Side-chain edits in a minibinder against a heavy metal-associated domain

The starting design is a helical minibinder of 88 residues that rests its first and third helices against a heavy metal-associated domain protein from Eubacteriales. All structures and outcomes described here are computed, not measured: effects on binding are predictions made by evaluating modelled interfaces.

Target sequence: MEKTMKIEGMMCGHCEATVKKTLEAIDGVSAAKVSHEEDKAIVMLSKEVSDKTLKNAVEEKDYKVLEIQ

Starting binder sequence: SEEARIEREIARLFKQIGRYGEQISANLEARDTAAVRELLELLEDSLEELEPYRGVEAAGLALRNQRSFIREFREELAAQEANPAALN

Folding the sequences together gives this model.
């Protein structure tokens, strides 16, 4: 099960690493592929995780989540 | 227009900030503490240049997340400076 997050404000690989760590720390997230060049993260889920949970975690690190699909 | 000029200036600063962040990470990995220290000053200067635009949402968020990175980078720099002989 995958969700794609559109994330504004990542400027380099260190930004990607922060977002990846943050997402992978959530119970139910098995992996995240983050790209600052594409402004997105692909989130692989092992169980149901709400869009709100994903969004709140990323925005707590001072990035903006524009949408989740 | 003034709005367009501001957007171009923010975009220029974002590219600059991203490049400094990449260079800091690479030089921490290489344990070149002198380079890291210099790059951190450049990153801080870039954030001061961005400060007048903090009312723009993207710039305000960047100021917050990049200042967090600077704290992390400075902690690692201090750890490396305390133990320079342990390095490869």

On binder helix 1, F14 and I17 lie against the target's loop residue M11, while E22 touches target C12 and hydrogen-bonds to the backbone of G13. Helix 3 spans a wider surface. Its E57 and R64 form salt bridges with target K64 and D62, respectively. Binder L61 also touches target D62, and N65 hydrogen-bonds to that residue's backbone while resting on Y63. Further along, binder Q66 meets target M11, and F69, E72 and F73 gather around target H14. Every edit below is to the binder, and each trial is compared with the running best, initially this design.

Trial 1. R64->K and F69->P alter helix 3, where the arginine pairs with target D62 and the phenylalanine covers target H14, C15 and T18. The pair is predicted to destabilize the complex and is not kept. The variant has no reliable pose, so its contacts cannot be read. Proline lacks the backbone NH that a helix needs and is a plausible cause, but the shorter reach of lysine may also matter.

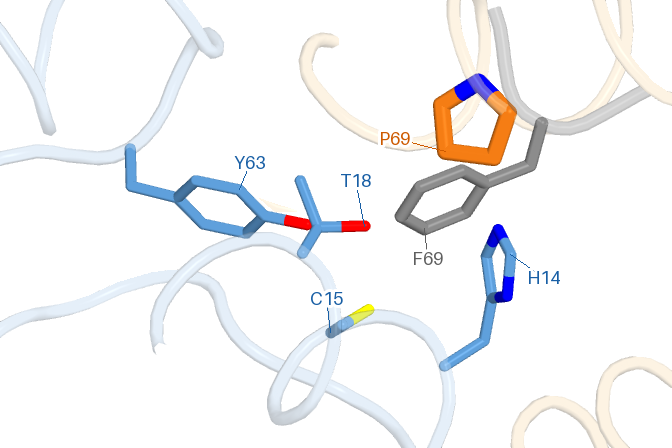
F69->P beside target H14, C15, T18 and Y63, with the old side chain in gray, the new one in orange and target residues in blue. Each close-up shows one of several predicted models, with close polar atoms joined by dashes; the text goes by what most predictions agree on, which may be fewer bonds.

Trial 2. G21->A and Q23->E change helix 1 positions with no steady target contact, and F69->H replaces the ring lying on target H14, C15 and T18. Predicted affinity increases, and all three edits enter the running best. A21 now touches target C12, while E23 makes no lasting contact. H69 retains target H14 and C15, leaves T18 and hydrogen-bonds to Y63. Either the added methyl group or the more polar ring could account for the gain.

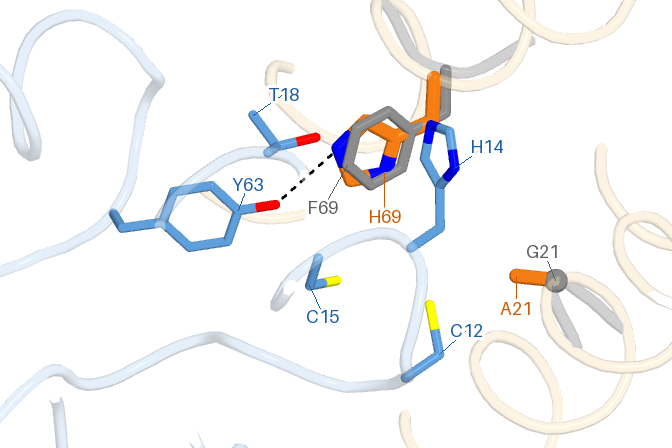
F69->H and G21->A, shown with target C12, H14, C15, T18 and Y63.

Trial 3. E23->Q restores glutamine at a position that lacks steady contact, and H69->S removes the ring that touches target H14 and C15 and bonds to Y63. The combination is computed to be favorable and is carried forward. Q23 remains clear of the target, whereas S69 hydrogen-bonds to target H14. A small polar group may fit here more easily than a ring, although the loss of charge at position 23 could contribute.

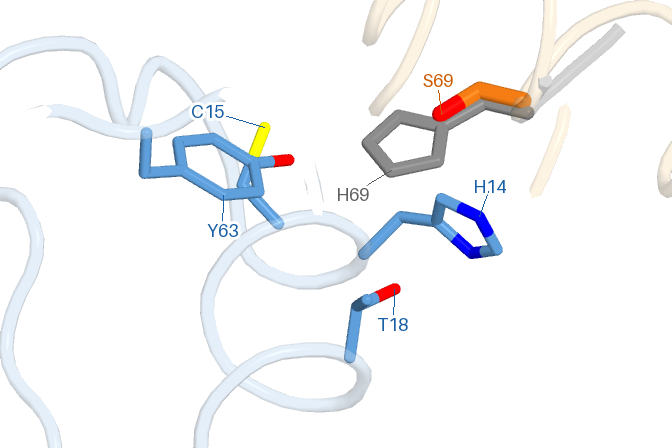
H69->S, shown with target H14, C15, T18 and Y63.

Trial 4. S69->F alone exchanges the serine bonded to target H14 for the original phenylalanine. Predicted affinity decreases sharply, and serine stays. F69 again covers target H14, C15 and T18, but binder E72 loses its hydrogen bond to H14 and binder N65 no longer packs against target D62. The bulky ring probably costs more in disturbed neighboring interactions than it returns in buried surface.

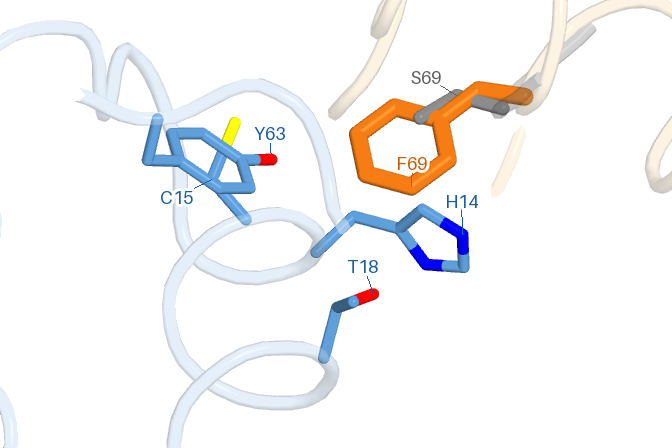
S69->F, shown with target H14, C15, T18 and Y63.

Trial 5. E57->P and E72->W replace two helix 3 glutamates, the first paired with target K64 and the second resting on and hydrogen-bonded to target H14. Together they are predicted to destabilize the complex strongly, leaving the running best unchanged. P57 has no steady contact, and W72 touches the histidine without bonding to it. Both polar links disappear at once, so their costs cannot be separated from each other or from any strain due to proline.

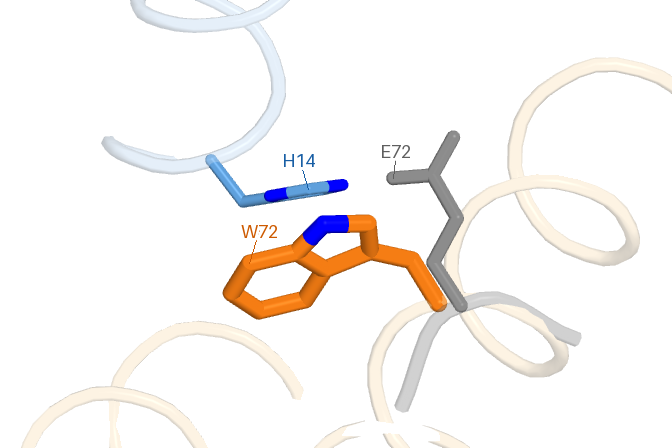
E72->W beside target H14.

Trial 6. A58->M lengthens a helix 3 side chain that has no steady contact with the target. The edit is predicted to stabilize the complex and joins the running best. M58 reaches the target's strand residues E8 and K64. Although both end in charged groups, their stems are hydrocarbon, and a flexible methionine can plausibly lie along them to bury surface that alanine cannot reach.

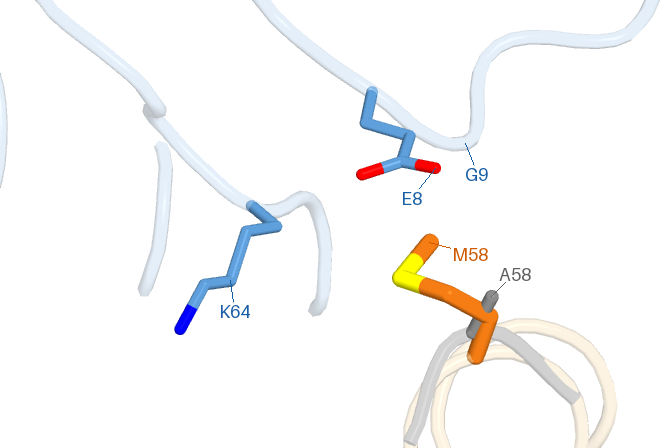
A58->M, shown with target E8, G9 and K64.

Trial 7. R64->E reverses the charge of the residue that rests on target D62 and forms a salt bridge with it. This is computed to be highly unfavorable, and arginine is retained. E64 still touches the aspartate, but the bridge is gone, and binder E57 and M58 both lose their packing against target K64. Replacing attraction with repulsion likely loosens this whole stretch of helix 3.

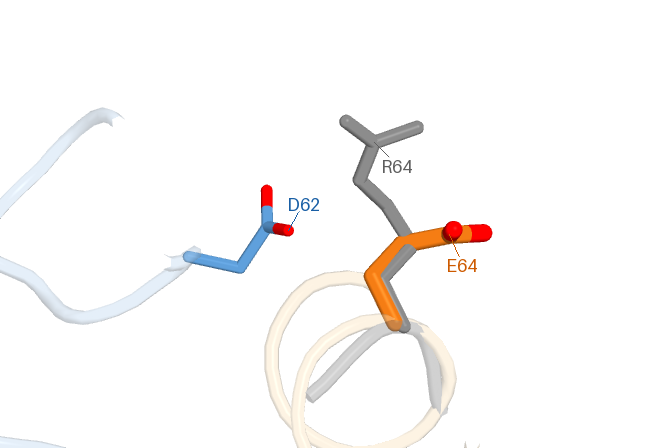
R64->E beside target D62.

Trial 8. R64->L substitutes a neutral side chain for the partner of target D62, and F73->W enlarges a helix 3 ring that lies on target H14. Predicted affinity decreases, so neither is adopted. L64 still touches the aspartate and W73 the histidine, but leucine cannot form a salt bridge. That loss is the likelier explanation given trial 7, though the tryptophan's own effect is unknown.

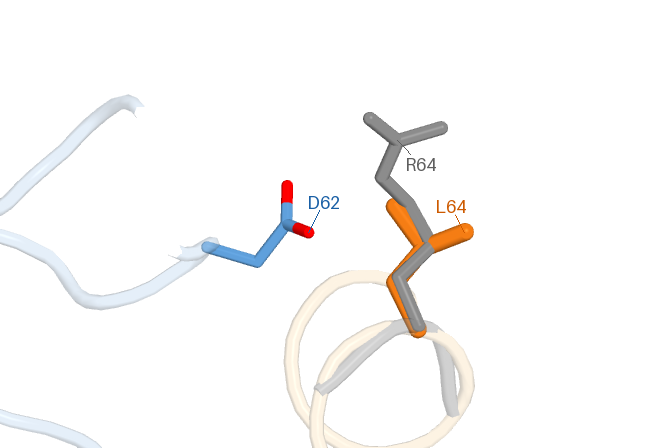
R64->L beside target D62.

Trial 9. F14->R puts a charge where helix 1 meets target M11, and R64->F puts an aromatic ring in place of the bridge to target D62. The pair is predicted to destabilize the complex severely and is discarded. No dependable pose emerges. Each edit appears chemically mismatched, since a nonpolar target side chain is offered a charge and a charged one is offered a nonpolar ring.

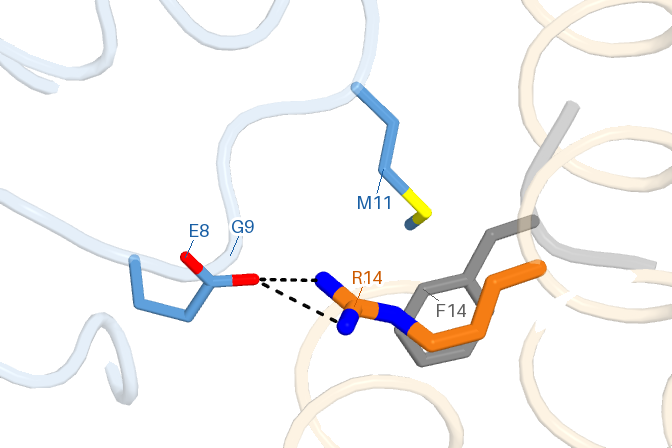
F14->R, shown with target E8, G9 and M11.

Trial 10. E22->D shortens the helix 1 residue that touches target C12 and hydrogen-bonds to the backbone of G13. The change is computed to be favorable, and aspartate passes into the running best. D22 makes the same contacts as glutamate, so these do not explain the gain. One possibility is that a shorter side chain gives up less freedom when its carboxylate settles against the backbone NH.

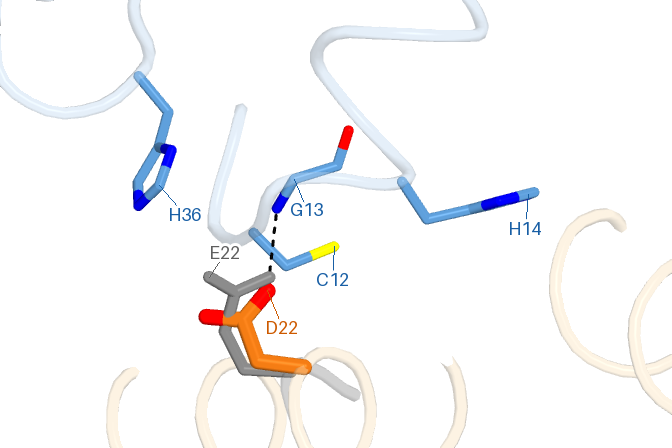
E22->D, shown with target C12, G13, H14 and H36.

Trial 11. I17->L, E57->W and S69->D alter, in turn, a contact with target M11, the salt bridge to target K64 and a serine that now only grazes target H14. Predicted affinity decreases steeply, and the running best stands. The variant cannot be placed on the target with confidence. Tryptophan cannot supply the bridge, but the altered branching at position 17 or the new charge at 69 could also be responsible.

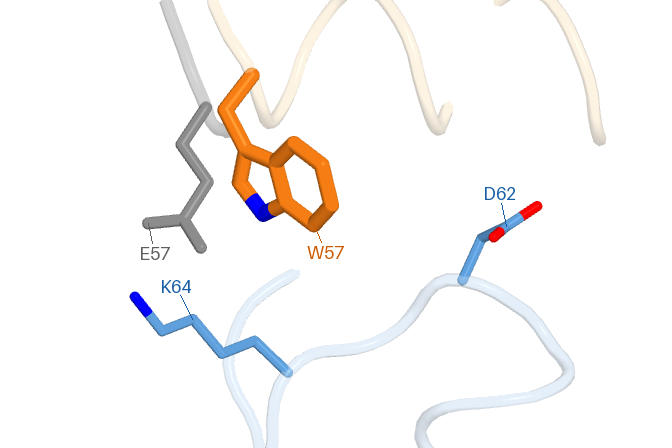
E57->W, shown with target D62 and K64.

Trial 12. F14->Y adds a hydroxyl to the ring on target M11, E57->N neutralizes the partner of target K64, and A62->F enlarges a helix 3 residue that scarcely reaches M11. The set is computed to be strongly unfavorable and is dropped. Y14 still touches target M11, N57 has no steady contact, and F62 meets target M11, C12 and C15. The binder also shifts. Its A21 and D22 leave target C12 for H14, to which D22 hydrogen-bonds, and its M58 gains contact with target M11 while I17 loses it. The new ring may wedge the surfaces out of register, with the missing salt bridge adding to the cost.

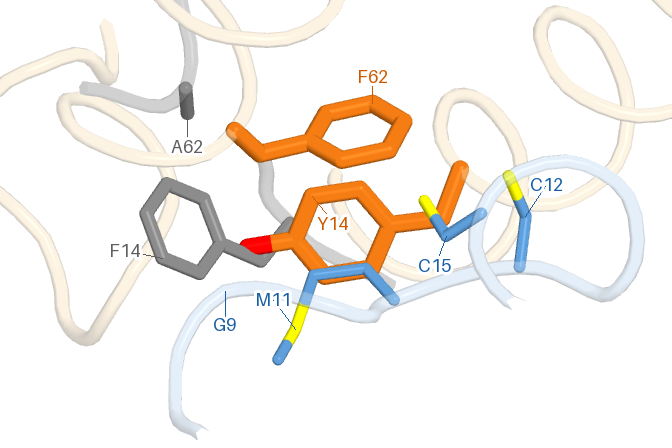
A62->F and F14->Y, shown with target G9, M11, C12 and C15.

Trial 13. D22->V replaces the carboxylate that touches target C12 and bonds to the G13 backbone, while S69->N enlarges the serine at the edge of target H14. A large decrease in predicted affinity follows, and both edits are rejected. V22 keeps the contact with target C12 but cannot accept the hydrogen bond, and N69 lies against target H14. The lost bond is a likely cause, possibly compounded by crowding at position 69.

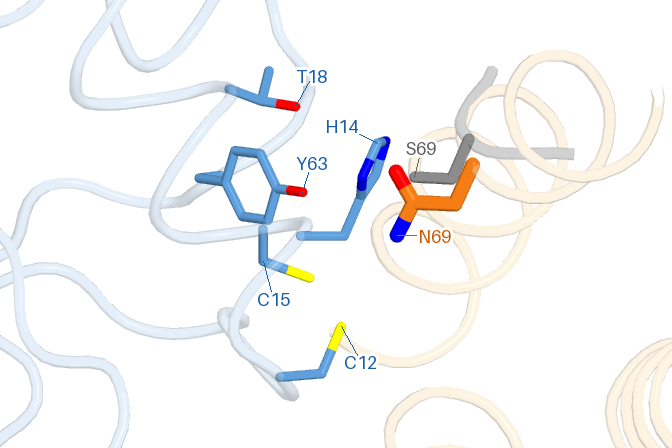
S69->N, shown with target C12, H14, C15, T18 and Y63.

Trial 14. E57->D shortens the acid paired with target K64, and E72->F replaces the acid hydrogen-bonded to target H14. These edits are predicted to destabilize the complex greatly and are not carried forward. D57 makes no steady contact, and F72 only rests on the histidine. Binder A62 gains contact with target M11 and binder N65 bonds to the backbone of target G9, evidently without compensating. Charge alone seems insufficient at position 57, where the bridge may need the length of glutamate.

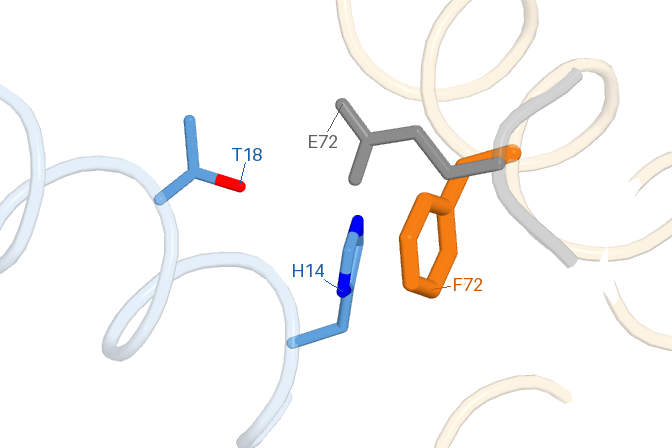
E72->F, shown with target H14 and T18.

Trial 15. D22->V removes the group bonded to the backbone of target G13, A62->F adds bulk at the fringe of target M11, and N65->I replaces the amide that bonds to the backbone of target D62 and touches Y63. The result is computed to be very unfavorable, so the running best is kept. The modelled pose is too uncertain to interpret. Neither valine nor isoleucine has a side chain able to hydrogen-bond, which suggests lost anchoring, though the ring may also obstruct the fit.

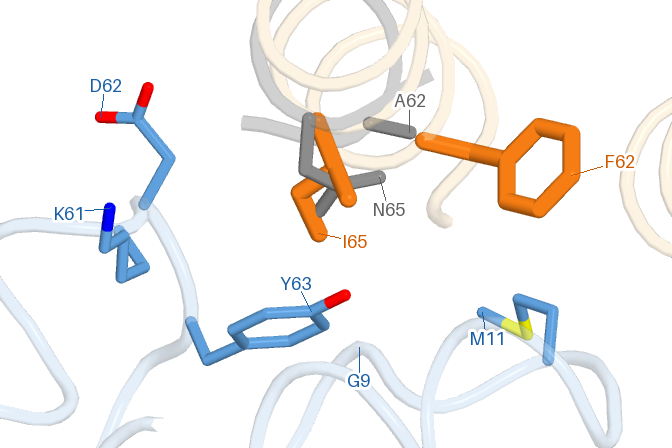
N65->I and A62->F, shown with target G9, M11, K61, D62 and Y63.

Trial 16. F14->L trims the side chain on target M11, G18->A adds a methyl where helix 1 brushes target M11 and C12, and A62->D places a charge just within reach of M11. Predicted affinity decreases greatly, and none is retained. No trustworthy pose is obtained. All three edits border the same methionine, where reduced cover, crowding or a partly buried charge could each be harmful.

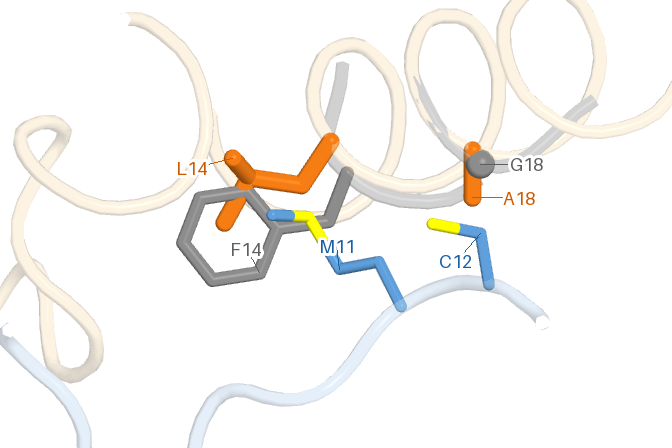
G18->A and F14->L beside target M11 and C12, with the variant overlaid on the earlier design's pose.

Trial 17. F14->N replaces the ring on target M11, while E57->T and R64->Y replace the residues bridged to target K64 and D62. The combination is predicted to destabilize the complex strongly and is set aside. Its placement on the target is unresolved. Losing a nonpolar contact together with both charge pairs probably leaves too little to orient the binder.

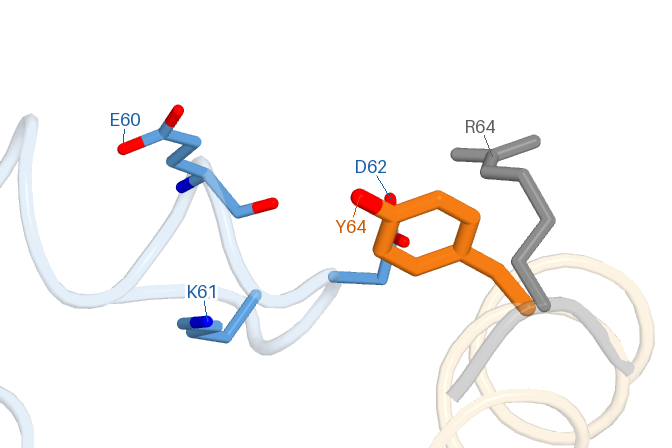
R64->Y beside target E60, K61 and D62, with the variant overlaid on the earlier design's pose.

The best design overall is the one from trial 10, which carries G21->A, E22->D, A58->M and F69->S. Its interface is modelled with confidence, and its predicted affinity is much higher than that of the starting design.

Final binder sequence: SEEARIEREIARLFKQIGRYADQISANLEARDTAAVRELLELLEDSLEELEPYRGVEMAGLALRNQRSSIREFREELAAQEANPAALN

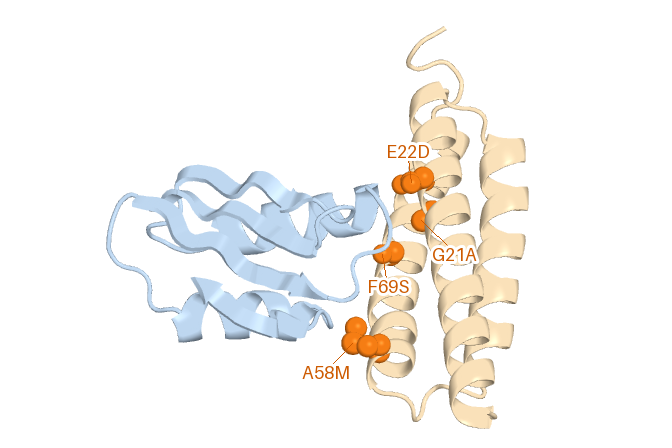
The whole final complex, with the target in pale blue, the binder in pale orange and side chains that differ from the start as orange spheres.

Against this target, the predictions favor nonpolar cover for the M11 loop, surrounded by well-placed polar groups. Binder F14 and I17, with Q66 alongside, cover target M11, and A21 touches target C12. A short acid at binder position 22 suits the backbone of target G13. On helix 3, the favored arrangement pairs arginine at 64 with target D62 and glutamate at 57 with target K64, while methionine at 58 lies along target E8 and K64. Binder L61 and N65 also engage target D62, the latter through a backbone hydrogen bond. Target H14 is best served by binder E72 and F73, with a small serine at 69.

The clearest things to avoid, according to the predictions, are a negative charge at binder position 64 and phenylalanine at 69. Proline in helix 3, bulk or charge at 62, and replacement of F14, E57, N65 or E72 also look unpromising, as does valine at 22, although these appear only in combined edits. Added contact is not reliably favorable in these models, particularly when it comes at the expense of a salt bridge or hydrogen bond.